# Designing a minibinder for flavodoxin

The target is flavodoxin from Coriobacteriales.

Target sequence: MSSVAVVYWNAKSNTEKMARLIARGAANAGASVSVFSSEEFKPSMAAKYGAIALGCPALDVDTLKESDFEVLTKGIDGEVDGRAVAVFGSYDWGVGEWLDQWEAHLGRCGAKVVGNLKVAGAPEGVQDERCQALGAQLAHLAAAEDPELSRAV

Starting binder sequence: NPRIREFARKKREYLQEKRGEATDGETIRQLDELIRRAQRLEANADAPDAEARAHELQDMFSRFEFEQMMQ

The predicted pose of the binder on its target:
């Protein structure tokens, strides 16, 4: 069974809505999906999943004051080598540049970054479909990376 | 615009706190520029270009903070 983790910062947010849509897409594509808030996910858990989606809203004062933000974001750097990863987030201001910086950083850490999904404001309409499509893509990639599934070939 | 004013106020207060802790000259220069922009936006939150300036400030703020975090 392919396994996908979807991790989001800032509960009750547009970014959490994106996370749940991504999880829906992954589940519809046949993956075992776990959705975590940043408080629930520990970096060491990354090894359990073939693909991971990481979602952070705009890098603003409220996000930076969350006590787990820096610890989790830095802690995951050592856990992504060779792993399929996507970044996502919503924002009211700016153009989502922090997601581009994060994608590049994770790539330098060895991640196979397969998505960078930015939504200005709430995900609606086509953006819902984009979130679910990313989830499906992660599900397919998690299946390809799962040693148990790969050995069946 | 009270939404833009609040956005700018939060940034200004956060940046001023960090400024009081900074010792590196380049970091101080970057913080001073961000603070000036936040102060100007807070004072001019009803100006026609306030929304565009809020977008610019957020991008600059995010770039600065990400760079600081990844040092």
């Amino acid at each position: 069974m392919s396994s996908v983790a979807v991790v989001y910062w800032n509960a009750k947010s547009n970014t959490e809505k994106m996370a749940r849509l991504i999880a829906r897409g992954a589940a519809n594509a046949g993956a075992s999906v776990s959705v975590f808030s940043s408080e629930e996910f520990k970096p060491s858990m990354a090894a359990k999943y073939g693909a991971i989606a990481l979602g952070c809203p705009a890098l603003d004062v409220d996000t930076l004051k969350e006590s787990d933000f820096e610890v989790l974001t830095k802690g995951i750097d050592g856990e992504v080598d060779g792993r399929a990863v996507a970044v996502f987030g919503s924002y009211d201001w700016g153009v989502g540049e922090w997601l581009d910086q994060w994608e590049a950083h994770l790539g330098r850490c060895g991640a196979k970054v397969v998505g960078n999904l930015k939504v200005a404001g709430a995900p609606e309409g086509v953006q819902d479909e984009r979130c679910q499509a990313l989830g499906a893509q992660l599900a397919h990639l998690a299946a390809a990376e799962d040693p148990e599934l790969s050995r069946a070939v | 615009n009270p939404r833009i004013r609040e956005f700018a106020r939060k940034k200004r207060e956060y940046l001023q706190e960090k400024r009081g802790e900074a010792t590196d000259g380049e970091t101080i220069r970057q913080l001073d520029e961000l603070i000036r922009r936040a102060q100007r936006l807070e004072a001019n939150a009803d100006a026609p270009d306030a929304e565009a300036r809020a977008h610019e400030l957020q991008d600059m703020f995010s770039r600065f903070e990400f760079e600081q975090m990844m040092q």

Every structure and outcome here is a prediction, and none rests on a binding measurement.

## 1. H55N

Our baseline, the best design so far, is initially the starting binder. Its H55, on helix 3, lies against target W93 and G94 and hydrogen-bonds to the G94 backbone. Computed ranking places H55N about level with the baseline. Asparagine preserves these contacts, which suggests that a smaller polar group can do the same job. We keep histidine.

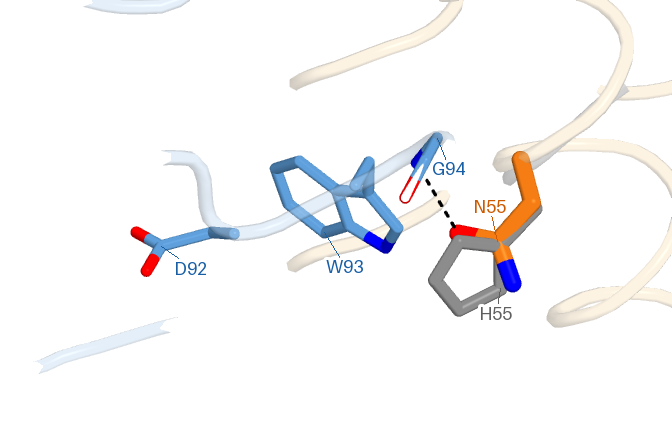
H55N beside target D92, W93 and G94, with the old side chain in gray, the new one in orange and target residues in blue. Throughout, dashed lines are the polar contacts of just the one model drawn; only those that persist from model to model count as bonds in the text.

## 2. R3F and F7Y

On helix 1, binder R3 forms a salt bridge with target D92, and both R3 and F7 touch target W93. If we introduce R3F and F7Y together, we see looser predicted binding. Y7 still meets the tryptophan, but F3 finds no lasting contact. Either the lost salt bridge or the added hydroxyl could be responsible, and neither mutation is kept.

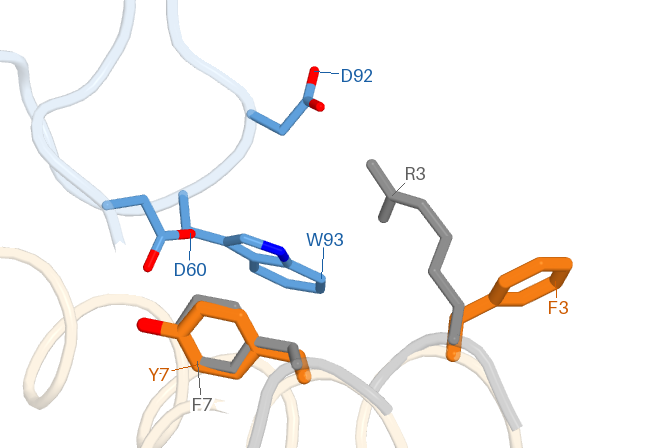
R3F and F7Y near target D60, D92 and W93.

## 3. H55D

H55D puts an acid in place of the binder histidine that touches target W93 and G94. Relative to the baseline, it seems to leave predicted complex formation unaffected. Aspartate loses the W93 contact but stays against G94, still bonded to its backbone. That bond, common to all three residues, may matter more than the ring. The baseline stands.

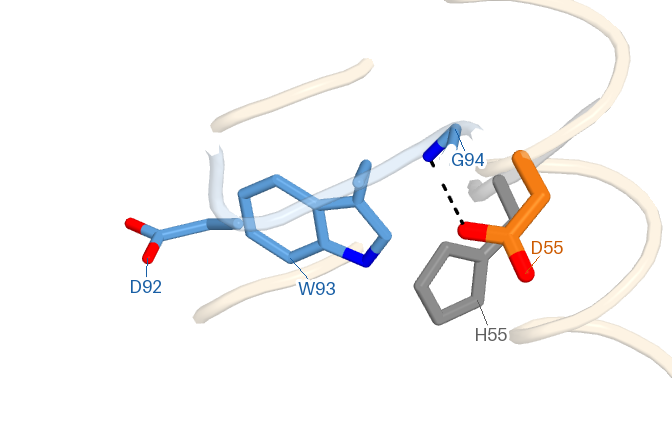
H55D with target D92, W93 and G94.

## 4. A54V

Binder A54, on helix 3, rests its methyl group against target W93. With A54V, predicted binding holds steady. Valine touches the same ring and gains no other partner, so a little extra nonpolar bulk appears tolerable but unhelpful. Alanine stays.

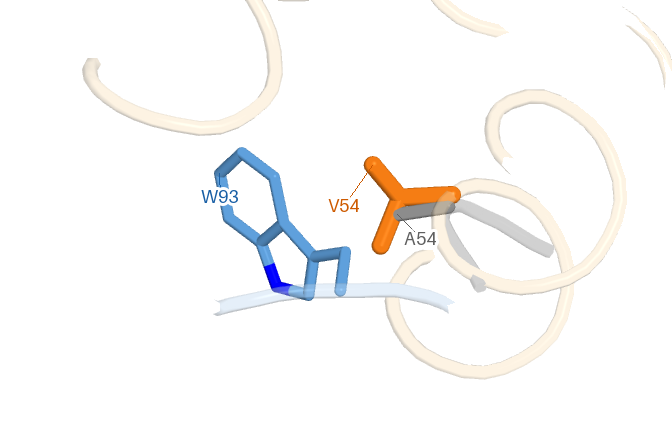
A54V next to target W93.

## 5. A54M

A54M replaces the same binder alanine, beside target W93, with a long, flexible side chain. The modeled complex suggests that it loosens binding. Methionine still touches W93, so the contacts alone do not explain the result. Space may be limited here, and the mutation is dropped.

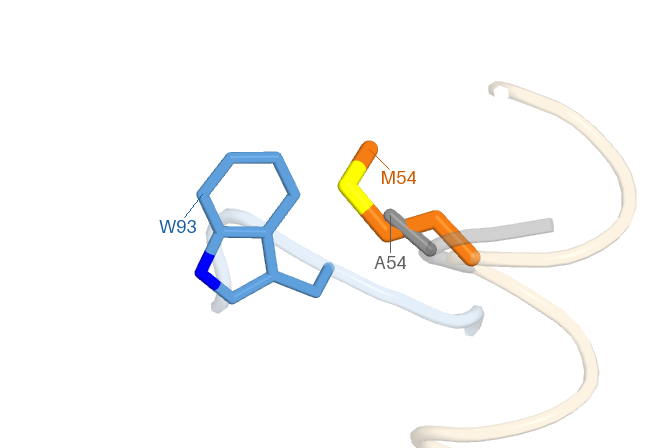
A54M next to target W93.

## 6. D59I

Binder D59, on helix 3, touches target G94, hydrogen-bonds to the backbone of target V95 and sits near the like charge of target E97. Computed ranking places D59I above the baseline.

Isoleucine lies against V95 and E97. Binder S62 now touches and hydrogen-bonds to E97, while binder R63 loses its salt bridge to that residue. Relief of charge repulsion and new nonpolar contact probably outweigh the bonds given up. D59I enters the baseline.

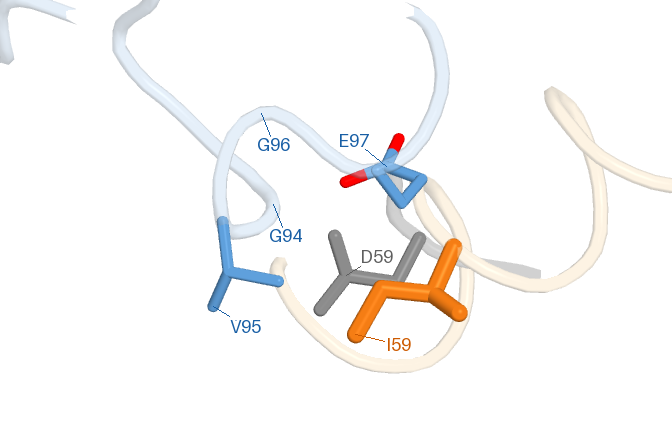
D59I among target G94, V95, G96 and E97.

## 7. F61K

The ring of binder F61, on helix 3, sits against target D60 and L64. If we introduce F61K, we see far looser predicted binding. The variant cannot be placed reliably on the target, so its contacts are unknown. Lysine could in principle pair with D60, but a charged chain is probably a poor substitute for a ring beside leucine. We keep F61.

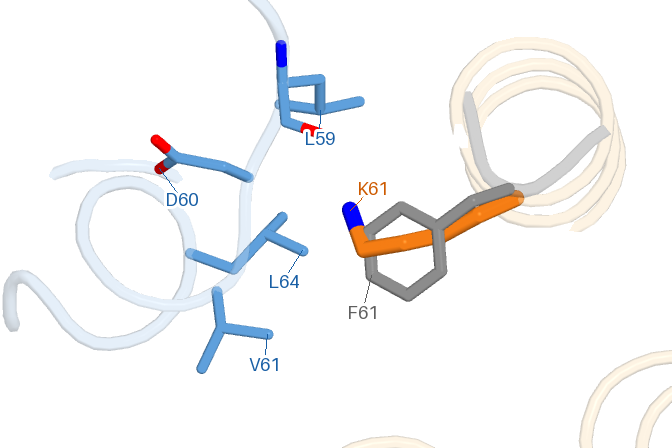
F61K laid onto the earlier design's pose, with target L59, D60, V61 and L64.

## 8. R3Y

In the current baseline, binder R3 only grazes target D92 and W93. Relative to that baseline, R3Y seems to leave predicted complex formation unchanged. Tyrosine makes no persistent contact, and exchanging one marginal residue for another plausibly costs little. Arginine remains.

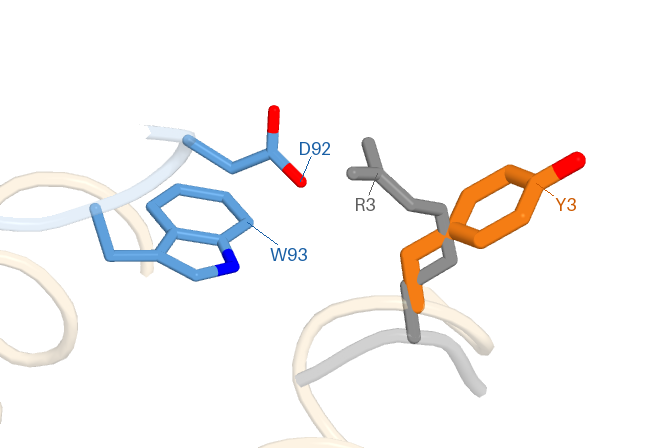
R3Y near target D92 and W93.

## 9. F66P

Binder F66, on helix 3, nestles against Q101, W102 and H105 of a target helix. With F66P, predicted binding deteriorates sharply, and no dependable model of the complex emerges. Proline removes the aromatic ring and also lacks the backbone NH that a helix needs, so lost contact and a distorted helix are both plausible causes. The variant is discarded.

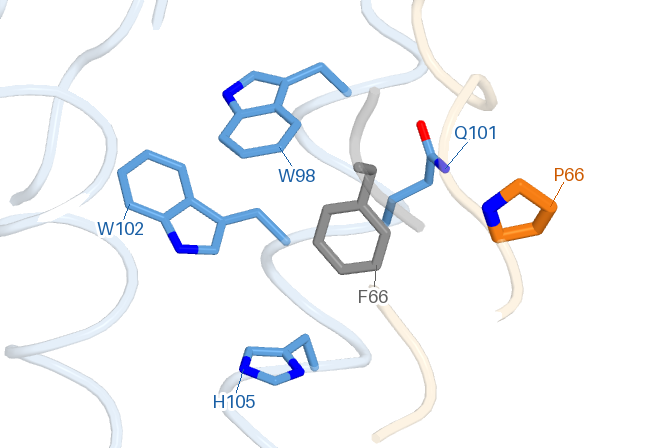
F66P laid onto the earlier design's pose, with target W98, Q101, W102 and H105.

## 10. F7W and F61E

This variant pairs F7W, where the binder touches target W93, with F61E, where it touches target D60 and L64. The modeled complex suggests much looser binding, and the binder's position is too uncertain for contacts to be assigned. Glutamate might repel D60, and F61K has already shown that position to be sensitive, but we cannot exclude a cost from W7. Neither is retained.

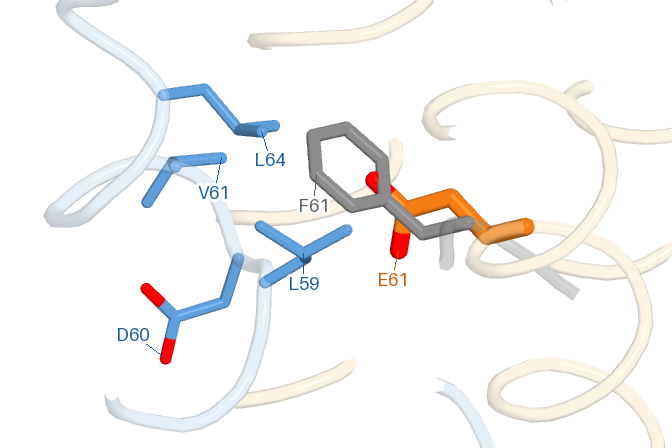
F61E with target L59, D60, V61 and L64.

## 11. F7N and M69L

Binder F7 touches target W93. Binder M69, near the end of helix 3, touches target F69, E70 and T73, and its backbone hydrogen-bonds to target K74. Computed ranking places F7N with M69L above the baseline.

N7 keeps the W93 contact and adds a hydrogen bond to target D60. L69 retains its predecessor's contacts except T73. Elsewhere, binder K11 gains a salt bridge to D60, binder E51 hydrogen-bonds to W93, and binder F61 reaches target L59. The polar network around D60 is an attractive explanation, although this variant cannot divide the credit. Both mutations are carried forward.

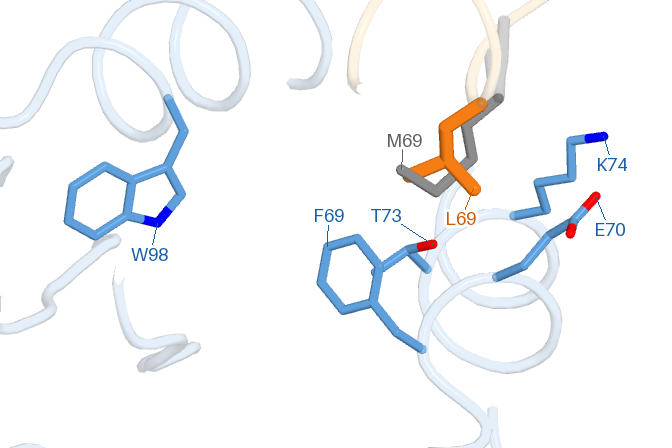
M69L among target F69, E70, T73, K74 and W98.

## 12. K11V

Binder K11, on helix 1, now forms a salt bridge with target D60. If we introduce K11V, we see far looser predicted binding. Valine touches target W93 instead, binder R3 and I4 lose that tryptophan, and binder N7 loses its bond to D60. The salt bridge may therefore hold much of helix 1 in position. We keep lysine.

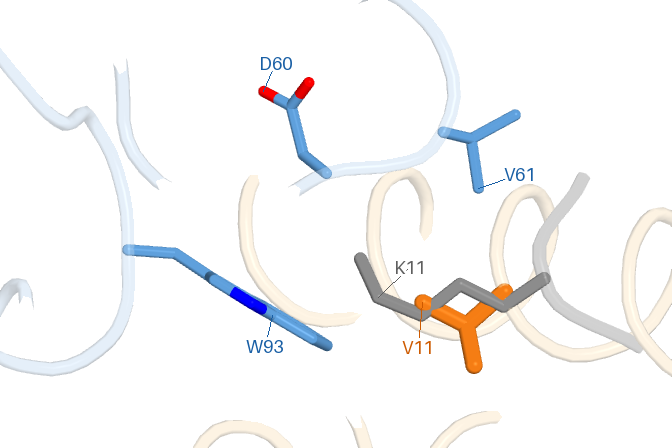
K11V with target D60, V61 and W93.

## 13. A54D

A54D puts a short acid where the binder's alanine meets target W93. Relative to the baseline, it seems to strongly disfavor predicted complex formation. D54 makes no stable contact, binder I4 and N7 leave W93, and the bond from N7 to target D60 disappears.

Binder R63 regains target E97 and binder F66 reaches target W98, evidently without compensating. A carboxylate is probably hard to accommodate against the tryptophan ring, and alanine stays.

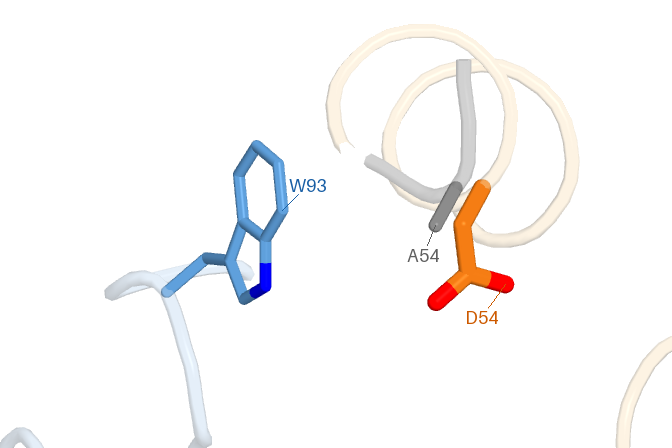
A54D next to target W93.

## 14. E65F

Binder E65, on helix 3, lies against target L64. With E65F, predicted binding improves. Phenylalanine touches the same leucine, so the partner is unchanged while the chemistry differs. A nonpolar ring likely covers leucine better than glutamate does, and it removes a negative charge facing an acidic target. E65F joins the baseline.

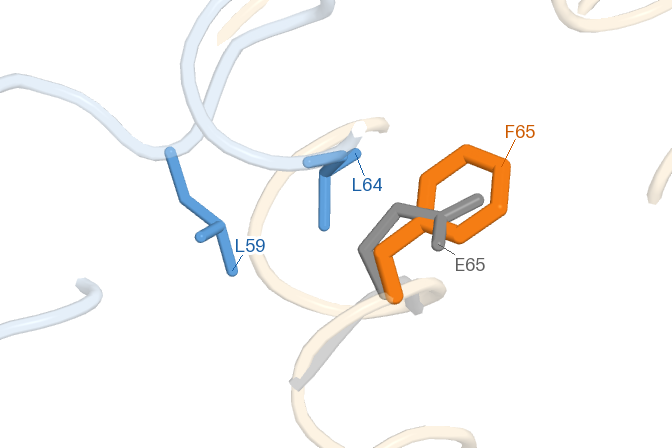
E65F with target L59 and L64.

## 15. A54E

A54E places a longer acid at the binder alanine that touches target W93. The modeled complex suggests that it greatly loosens binding. E54 finds no settled partner, and helix 1 loses its links from R3 to target D92, I4 to W93 and N7 to target D60.

Binder F61, S62 and F66 gain contacts, apparently to little effect. As with aspartate, the charge seems to unsettle the arrangement around W93. The variant is dropped.

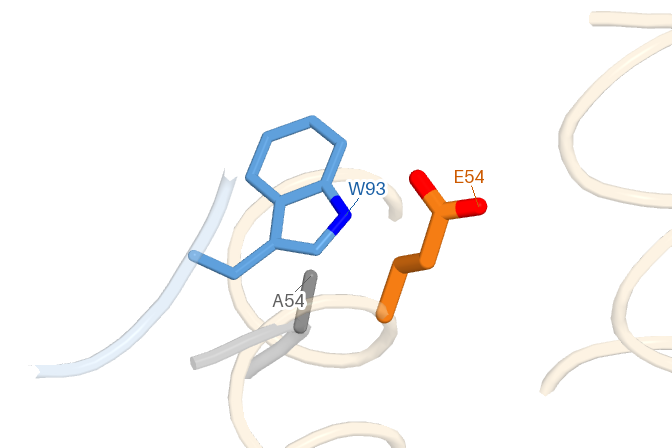
A54E next to target W93.

## 16. Y14K and E51R

Binder Y14, on helix 1, covers target V61, L64 and K65, while binder E51, on helix 3, hydrogen-bonds to target W93. Computed ranking places Y14K with E51R below the baseline.

K14 keeps V61 and forms a salt bridge with target E66, but gives up L64 and K65. R51 touches W93 without the hydrogen bond, and binder N7 loses contact with that ring. The new ion pair apparently fails to offset these losses, though we cannot say which mutation costs more. Neither is kept.

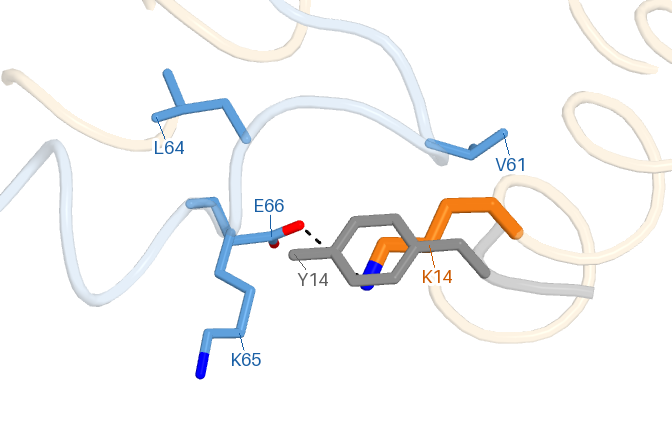
Y14K with target V61, L64, K65 and E66.

## 17. H55N and I59N

Binder H55 touches target W93 and bonds to the backbone of target G94, and binder I59 lies against target V95 and E97. If we introduce H55N and I59N, we see looser predicted binding.

N55 keeps the backbone bond, but N59 hardly reaches V95 or E97. Binder S62 switches from E97 to the backbone of target L59, binder R63 regains E97, and binder E51 loses its bond to W93. Since H55N was neutral on an earlier baseline, I59N is the likelier cause, hinting that nonpolar contact matters here as well as charge removal. The baseline stands.

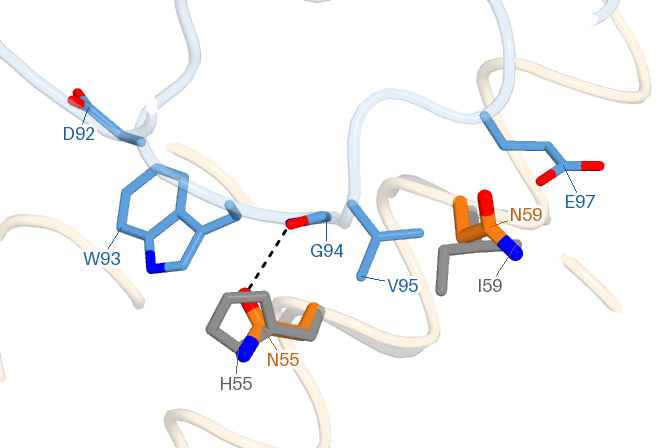
H55N and I59N with target D92, W93, G94, V95 and E97.

## 18. A54Y

A54Y offers target W93 an aromatic neighbor in place of the binder's alanine. Relative to the baseline, it seems to disfavor predicted complex formation. Tyrosine does touch W93, but binder E51 loses its hydrogen bond to that residue. Together with the methionine and valine results, this suggests room for only a small side chain. We keep alanine.

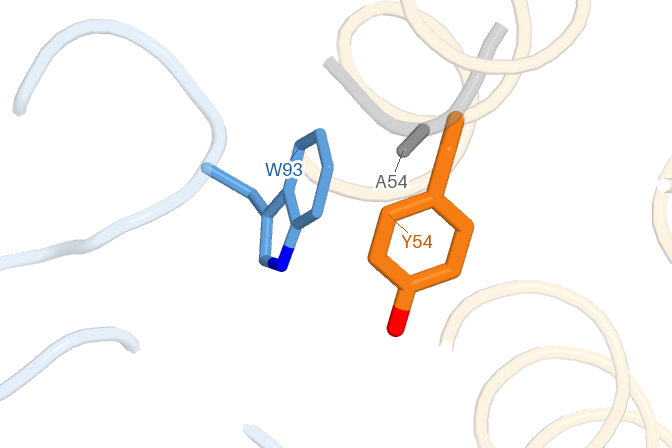
A54Y next to target W93.

## 19. N7F

Binder N7 hydrogen-bonds to target D60 and touches target W93, and N7F restores the starting residue. With this mutation, predicted binding deteriorates. Phenylalanine keeps the W93 contact but cannot make the hydrogen bond. The links from binder K11 to D60 and binder E51 to W93 vanish too.

This reversal isolates position 7 and suggests that asparagine supports the surrounding polar network. It stays, while the separate effect of M69L remains unknown.

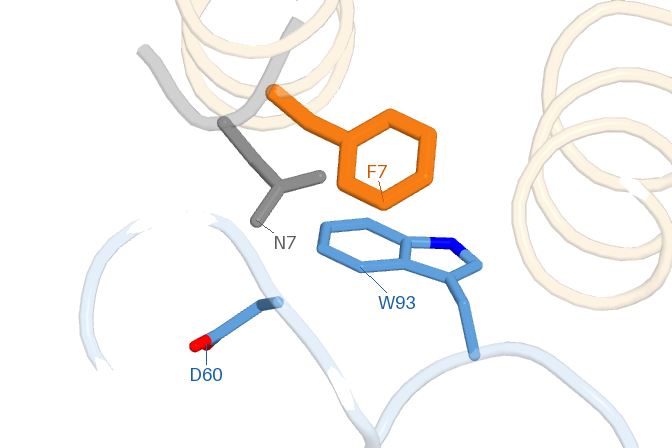
N7F with target D60 and W93.

## The final design

The best design is the variant from section 14, carrying F7N, D59I, E65F and M69L. Its predicted binding is far better than that of the starting binder, and its interface is modeled with confidence.

Final binder sequence: NPRIRENARKKREYLQEKRGEATDGETIRQLDELIRRAQRLEANADAPDAEARAHELQIMFSRFFFEQLMQ

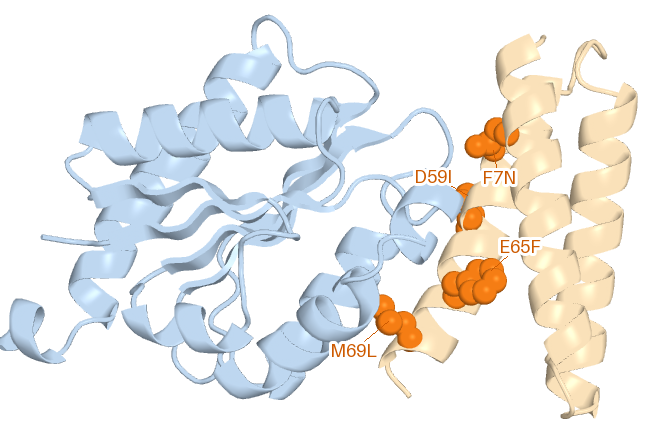
The final complex, with the target in pale blue, the binder in pale orange and side chains that differ from the start as orange spheres.

## What this target wants

Around target W93, the predictions favor a small nonpolar residue at binder position 54, either alanine or valine. Target D60 is best served by the hydrogen bond of binder N7 and the salt bridge of binder K11. Binder position 55 accepts several polar residues that bond to the target's G94 backbone, and position 3 appears less important.

The predictions also favor nonpolar side chains along binder helix 3: I59 against target V95 and E97, F61 and F65 against target L64, and F66 against target Q101, W102 and H105. Binder Y14, E51 and L69 make further contacts, although none was tested alone.

They argue against acids or large residues at binder position 54, an acid at 59 beside target E97, charge at 61, proline at 66, and nonpolar replacements for the binder's two polar partners of target D60.